The target was a bacterial DUF1844 domain-containing protein, or possibly one domain of it, with the sequence: MSAGDERDVHFLGLVFSLHAAAMQQLGKLVSPLSGQTERDLGAARQTIDLLESLSRKTRGNLSRDEERALQDILTQLRLNYVDERKKGETTPAPDAATEAPRAASDSAD

The starting design was a 94-residue minibinder with the sequence: PSEEEKEEFRRLLQAALEVAAEAVEKGLSREEILEKVAEAMGISPKELRMLPNLFLYIVAQAKRAVKKGRKKNFPPTPEDVIDFYAKAFLFVKN

Co-folded model of the target and the binder:
Amino acid sequence: MSAGDERDVHFLGLVFSLHAAAMQQLGKLVSPLSGQTERDLGAARQTIDLLESLSRKTRGNLSRDEERALQDILTQLRLNYVDERKKGETTPAPDAATEAPRAASDSAD
Amino acid sequence: PSEEEKEEFRRLLQAALEVAAEAVEKGLSREEILEKVAEAMGISPKELRMLPNLFLYIVAQAKRAVKKGRKKNFPPTPEDVIDFYAKAFLFVKN
Repeated sequence: MSAGDERDVHFLGLVFSLHAAAMQQLGKLVSPLSGQTERDLGAARQTIDLLESLSRKTRGNLSRDEERALQDILTQLRLNYVDERKKGETTPAPDAATEAPRAASDSAD
Repeated sequence: PSEEEKEEFRRLLQAALEVAAEAVEKGLSREEILEKVAEAMGISPKELRMLPNLFLYIVAQAKRAVKKGRKKNFPPTPEDVIDFYAKAFLFVKN
């Protein structure tokens, strides 16, 4: 790593703090003080939205390592969020290989 | 990270917990504890400041241990903590 590509301690501290908060809100990381998970998908979505806004606002201004870390974090959080949301939304039918390939009866469009 | 990298992180975290507990017992400042923890983990204080939640975890565990009269032989760190922080630690170290 060259001196011209040095990481911004404050920016990465913020990004990693938001990453940890989102993982706690997804129920994937225990709170360091309580020792328990504190699942809140609404808050997790908001934290992911914040990180996405930071990504857009900082485009072209991050070191290569900073950009990679932020994009890797966003990819991980998006996947975890979708997985956690599915656990709360669907009750998989025991006969899912039947006539209706989607759960249209559970949707409200 | 590989299982080998996670096991090395687990060992470094154990050392950091012991150093933090000694520092807490001696009443050292937060900055002094940070410097000692960073040294134990083989990273700079600047690098450790990129991981404030890891540092918070270490200090919290150290304070609990000192309250119980313990400075060594910490219980095994939960796997979800290892899985999460090992990746971030290796990023910061490399």

The site on the target combined a largely hydrophobic helical surface, including V9, L12, F16, A20 and M23, with a loop carrying L29, V30 and P32. From binder helix 3, K46 and M50 lay against target V9, with M50 also reaching L12 and F16. Helix 4 placed N53 on target A20, and L56 and Y57 on target P32. From helix 5, F84 sat among target H19, A20, M23 and L29, while F91 and V92 covered target F16 and made backbone hydrogen bonds to target R7.

All structures and effects on binding described here were computed rather than measured, and reflect how a structure prediction model judged the interface. Each design was made from, and compared with, the best one so far, called the reference.

## Design 1: Q61E

Q61E left the binder about as likely to bind as the starting design, by the model. Neither glutamine nor glutamate at this helix 4 position kept in contact with the target, so the added negative charge probably had little to act on. The substitution was not retained.

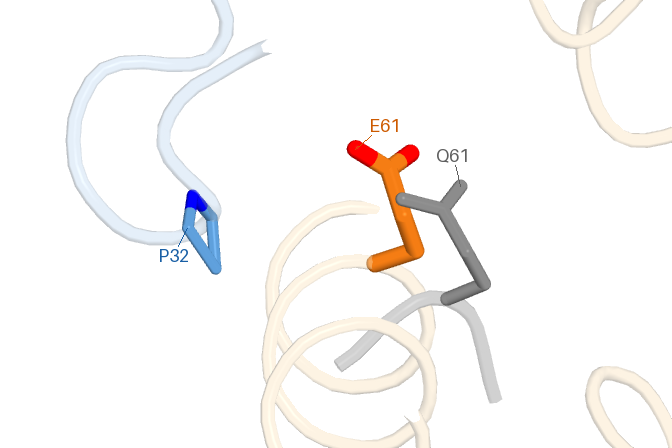
Q61E is shown with target P32, with the old side chain in gray, the new one in orange and the target residue in blue. These views use one predicted model apiece and draw its polar contacts as dashes; some don't hold up in repeat predictions, and the text doesn't count them.

## Design 2: D80L

The model judged D80L less likely to bind, and the starting design remained the reference. D80, in helix 5, had grazed target loop residues K28, L29 and V30, whereas the leucine variant could not be placed reliably on the target. A polar side chain may suit this edge of the interface, beside a lysine and loop backbone, better than a hydrophobic one.

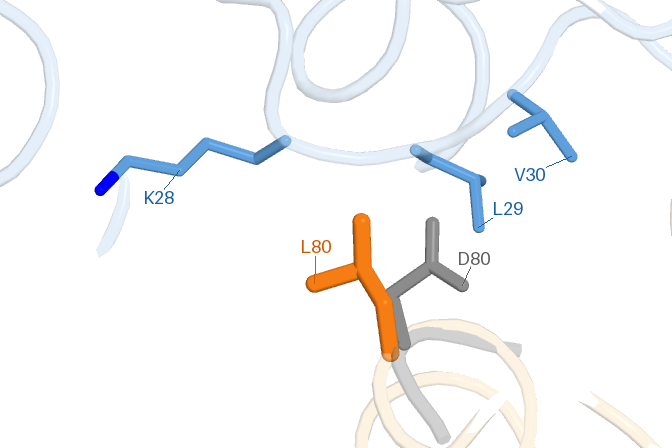
D80L is shown with target K28, L29 and V30.

## Design 3: D80N

With D80N, the predicted likelihood of binding was essentially unchanged. Where aspartate had only brushed the loop, asparagine formed a hydrogen bond to the backbone of target K28. The negative charge therefore seemed dispensable if the side chain stayed polar, but the new bond brought no evident gain and D80N was set aside.

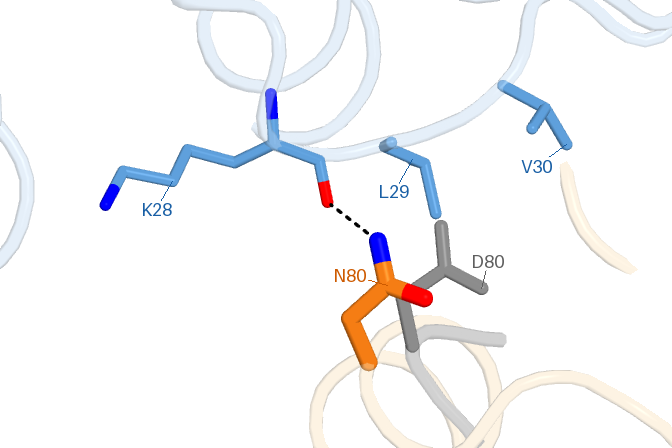
D80N is shown beside target K28, L29 and V30.

## Design 4: L51N/Y85Q

L51N/Y85Q made binding less likely in the model and was dropped. Binder loop residue L51 had rested on target F16, and Y85 in helix 5 had lightly touched target A20 and L29. The variant gave no dependable binding arrangement. Both substitutions replaced hydrophobic surface with a polar amide, a plausible cost beside these nonpolar target residues, but their effects could not be separated.

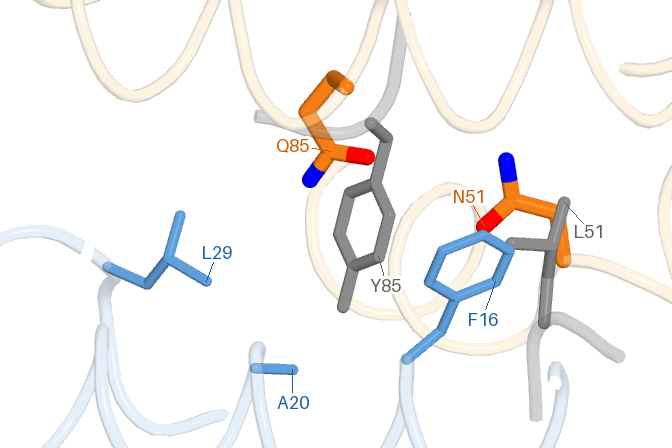
L51N/Y85Q is shown with target F16, A20 and L29.

## Design 5: L56T

The L56T variant was predicted to be less likely to bind, so the reference stood. L56 in helix 4 had lain against target P32, and with threonine the position of the binder became uncertain. A shorter, more polar side chain may cover the proline ring poorly, and threonine is also less favorable in a helix.

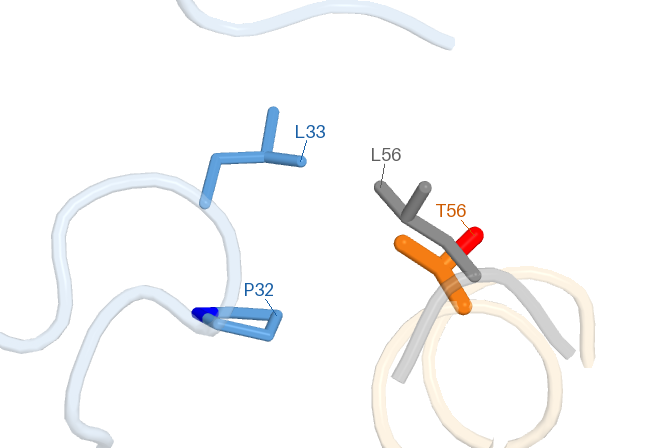
L56T is shown with target P32 and L33.

## Design 6: V81N

V81N was more likely to bind, by the model, and became the reference. Valine in helix 5 had only skimmed target L29 and V30, whereas asparagine settled against both and hydrogen-bonded to the V30 backbone. Binder P78 also came to rest on target V30, while binder L51 lost its contact with target F16. Loops often leave backbone groups unpaired, and an amide able to satisfy them probably helped secure this one.

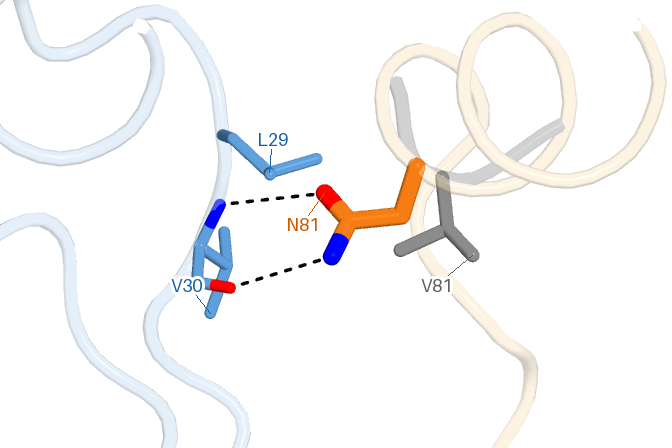
V81N is shown with target L29 and V30.

## Design 7: S44P/D80Q

The model rated S44P/D80Q far more likely to bind, and both substitutions joined V81N in the reference. Binder loop position 44 had no lasting target contact before or after. Q80, like the aspartate, grazed target K28 and L29, but also extended to V30 and T37. The clearer changes lay elsewhere: binder N53 gained a hydrogen bond to target Q24, and binder R64 gained one to the backbone of target P32. Proline may have stiffened its loop, or glutamine may have adjusted how the binder sat, but neither was tested alone.

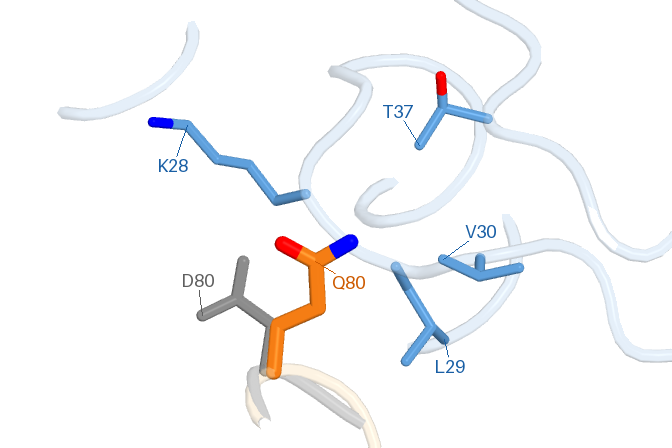
D80Q is shown with target K28, L29, V30 and T37.

## Design 8: E47Y

E47Y raised the predicted likelihood of binding and was carried forward into the reference. Glutamate in helix 3 had made no persistent contact, while tyrosine just reached target R7. An aromatic ring can lie favorably against arginine, although so light a contact did not fully explain the gain.

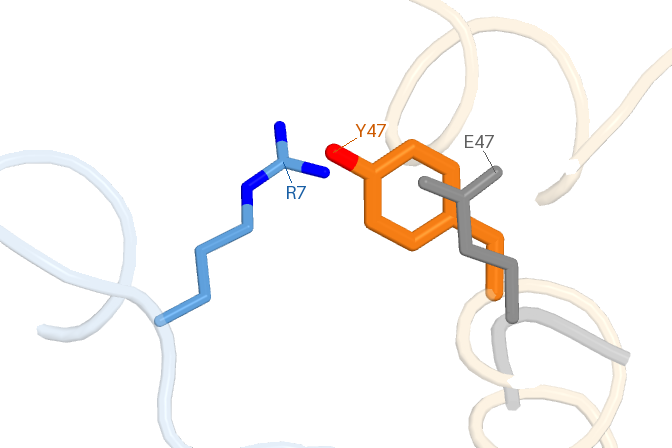
E47Y is shown with target R7.

## Design 9: L56K/Q61R

L56K/Q61R was far less likely to bind, according to the model, and was discarded. Binder L56 had covered target P32 and L33, and lysine held on to neither. Binder R61 and A60 now met target P32, while binder N53 lost both that proline and its hydrogen bond to target Q24. Together with L56T, this suggested a need for hydrophobic cover at position 56, though Q61R may have shared the cost.

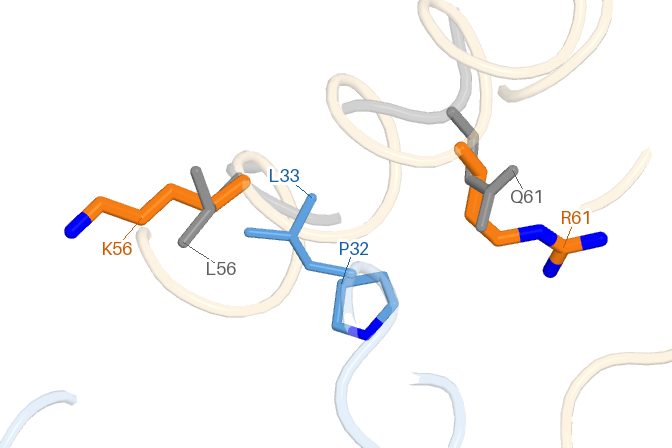
L56K/Q61R is shown with target P32 and L33.

## Design 10: A15K

A15K made no appreciable difference to how likely the model considered binding. Neither alanine nor lysine at this helix 1 position engaged the target, consistent with a location outside the interface. The reference was unchanged.

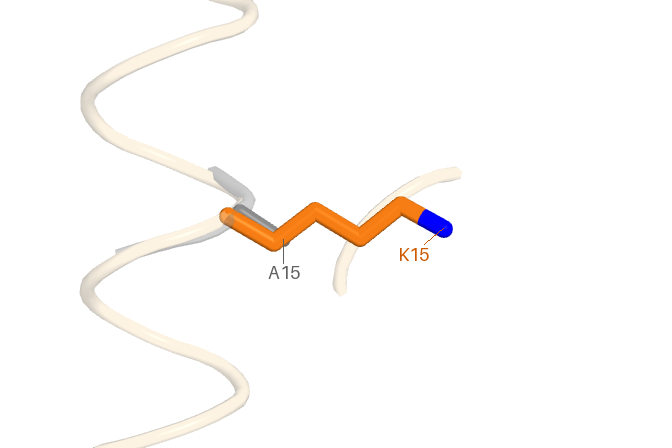
A15K is shown with no target residue near enough to be drawn.

## Design 11: N94E

Binding was predicted to be about equally likely with N94E, which was not kept. The binder's terminal asparagine had brushed target R7, and glutamate instead formed a salt bridge with target R68. An ion pair at a chain end may yield little, since it competes with water and restrains an otherwise mobile residue.

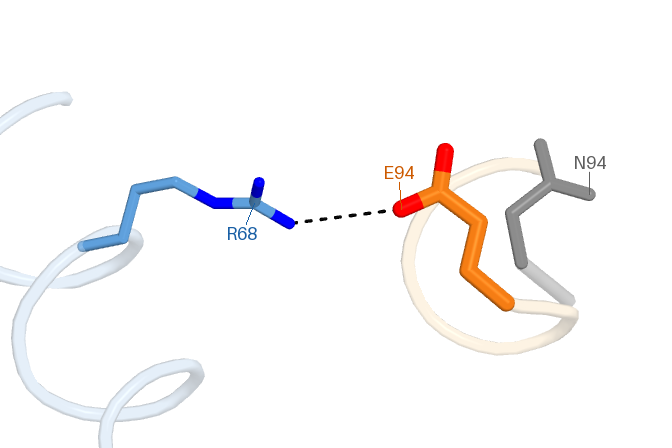
N94E is shown with target R68.

## Design 12: N81V

The reversion N81V left the binder far less likely to bind, by the model, so asparagine stayed. Valine could not hydrogen-bond to the backbone of target V30 and made only glancing contact with L29 and V30. Binder N53 moved from target Q24 and P32 to S17, and binder K46 left target V9. A new bond from binder Q80 to the target L29 backbone did not compensate. This isolated substitution supported the view that N81 helped position the wider interface.

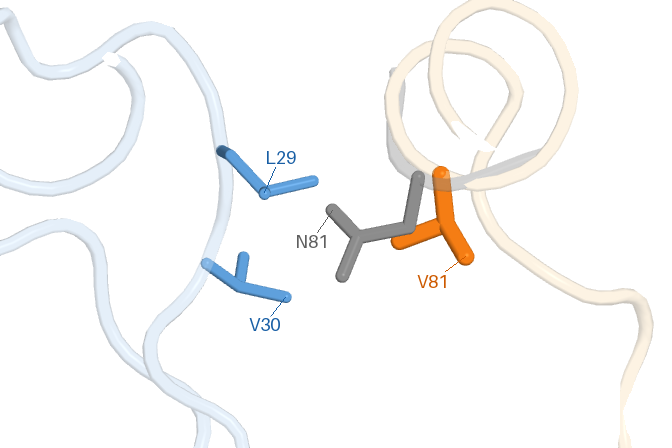
N81V is shown with target L29 and V30.

## Design 13: T77E/A88I

For T77E/A88I, the computed likelihood of binding fell sharply, and the pair was rejected. Binder loop position 77 stayed out of steady contact, while I88 in helix 5 pressed on target F16, as alanine had not. Meanwhile binder L51, which had regained target F16 in the reference, lost it, and binder N53 parted from target Q24 and P32. The larger side chain may have crowded the interface, although an effect of T77E could not be excluded.

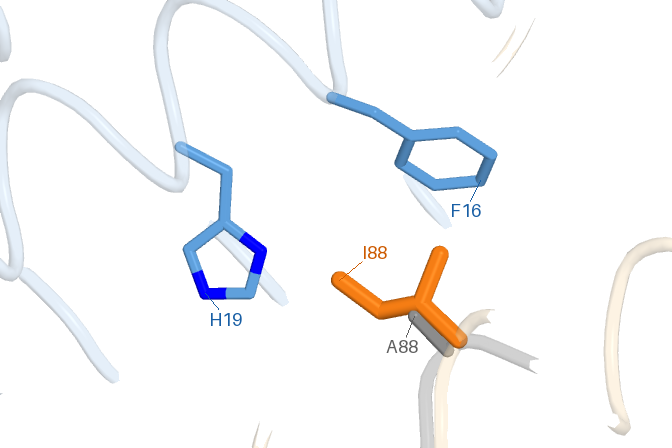
A88I is shown with target F16 and H19.

## Design 14: F91Y

The model found F91Y roughly as likely to bind as the reference, and phenylalanine was kept. Tyrosine at this helix 5 position preserved the backbone hydrogen bond to target R7 and the packing against target F16, D65 and A69, and added a hydrogen bond to D65. The shared ring probably did most of the work, with the new bond merely replacing bonds to water.

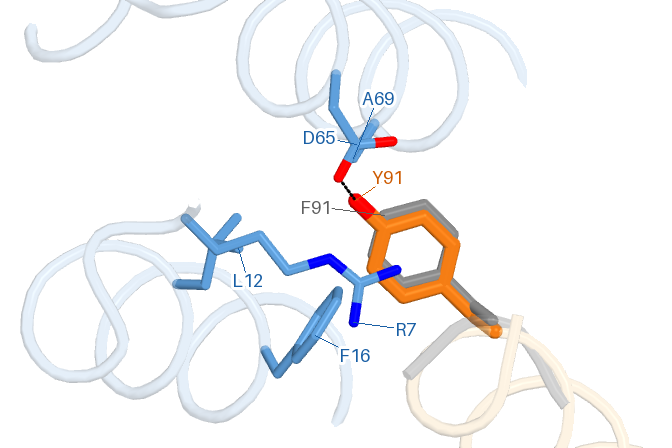
F91Y is shown with target R7, L12, F16, D65 and A69.

## Design 15: Q61R/A88I

Q61R/A88I made binding far less likely in the prediction and was not adopted. Neither position held a steady target contact before or after, yet the interface rearranged. Binder N53 exchanged target Q24 for S17, binder A60 met target P32, and binder K46 and M50 lost target V9 and F16, respectively. The effect was presumably indirect. Each substitution had appeared in another unfavorable pair, but neither had been isolated.

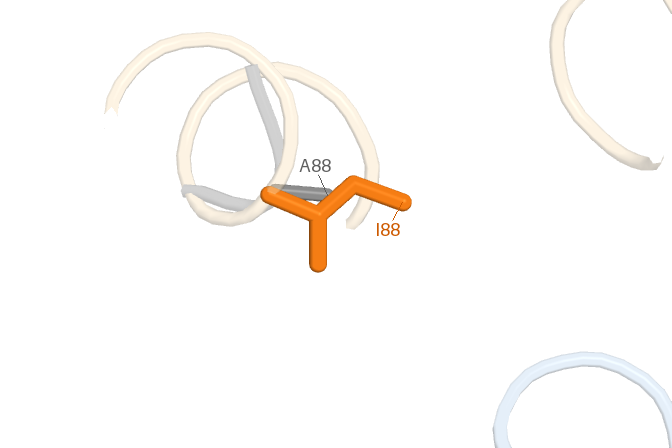
A88I is shown without target residues, none being close enough to draw.

## Design 16: P52Y/F84K

By the model, P52Y/F84K was far less likely to bind, and the reference was retained. P52 in helix 4 had lightly touched target G13 and S17, and F84 had nestled among target H19, A20, M23 and L29. The variant could not be positioned with confidence. Burying lysine in that mostly nonpolar patch would probably be costly, but tyrosine might also have been too bulky at position 52.

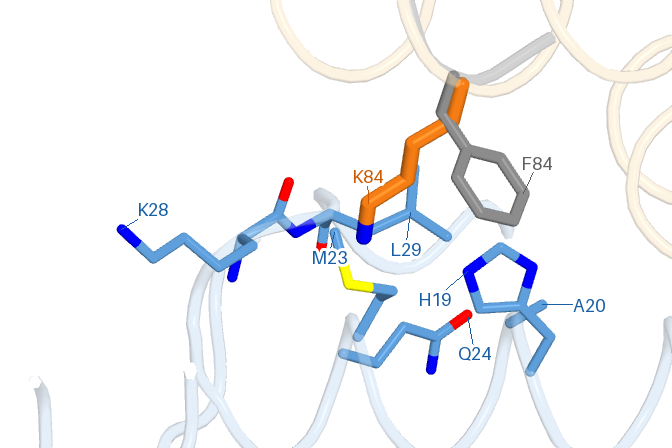
F84K is shown with target H19, A20, M23, Q24, K28 and L29, with the variant superimposed on the pose of the reference.

## Design 17: N53M/Y57I

N53M/Y57I greatly lowered the predicted likelihood of binding and was not carried forward. In helix 4, methionine kept contact with target A20 and reached S17, but lacked the asparagine's hydrogen bond to Q24 and its contact with P32. Binder I57 still lay on target P32, and binder P52 settled onto target G13. However, binder L56 left target P32 and L33, and binder R64 lost its bond to the L33 backbone. Removing the amide was a plausible cause, though the loss of the tyrosine ring may also have mattered.

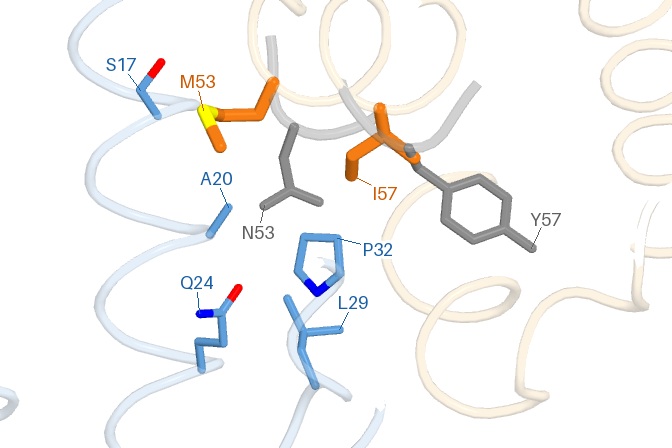
N53M/Y57I is shown with target S17, A20, Q24, L29 and P32.

## The final design and the target's preferences

The best overall was design 8, which carried S44P/E47Y/D80Q/V81N. The model predicted its interface with confidence and judged it far more likely to bind than the starting design.

Its sequence was: PSEEEKEEFRRLLQAALEVAAEAVEKGLSREEILEKVAEAMGIPPKYLRMLPNLFLYIVAQAKRAVKKGRKKNFPPTPEQNIDFYAKAFLFVKN

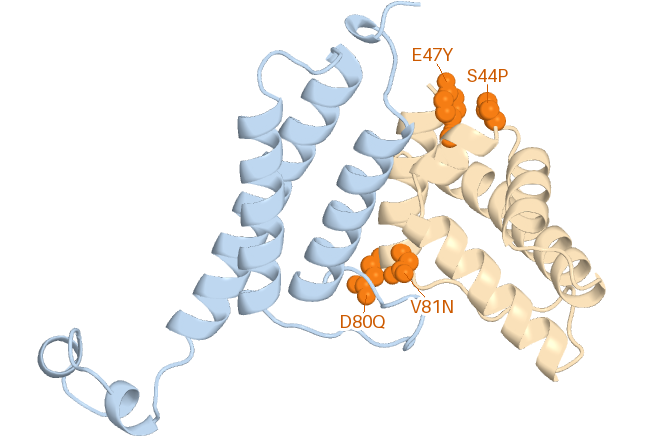
The final complex is shown with the target in pale blue, the binder in pale orange and the side chains that differ from the start as orange spheres.

The predictions favored hydrophobic cover for the target's helical surface, with binder M50 and L51 at target F16, F84 in the patch around target A20 and M23, and an aromatic ring, either phenylalanine or tyrosine, at binder position 91. The target loop called for both packing and polar partners: binder L56 and Y57 against target P32, binder R64 bonded to the backbone of target P32 and L33, and, most clearly, binder N81 bonded to the backbone of target V30. Between these regions, the bond from binder N53 to target Q24 seemed to mark a well-seated binder, since it disappeared in every strongly disfavored variant that could still be placed. At the margins, the predictions favored tyrosine at binder position 47 and a polar residue at 80, with Q80 beneficial in combination with P44.

The model disfavored leucine at binder position 80, valine at 81 and threonine at 56. Paired substitutions gave less certain grounds for avoiding lysine at 56 or 84, arginine at 61, added bulk at 88 and loss of the amide at 53. An extra hydrogen bond or salt bridge was not enough in itself to improve predicted binding, as D80N, F91Y and N94E showed.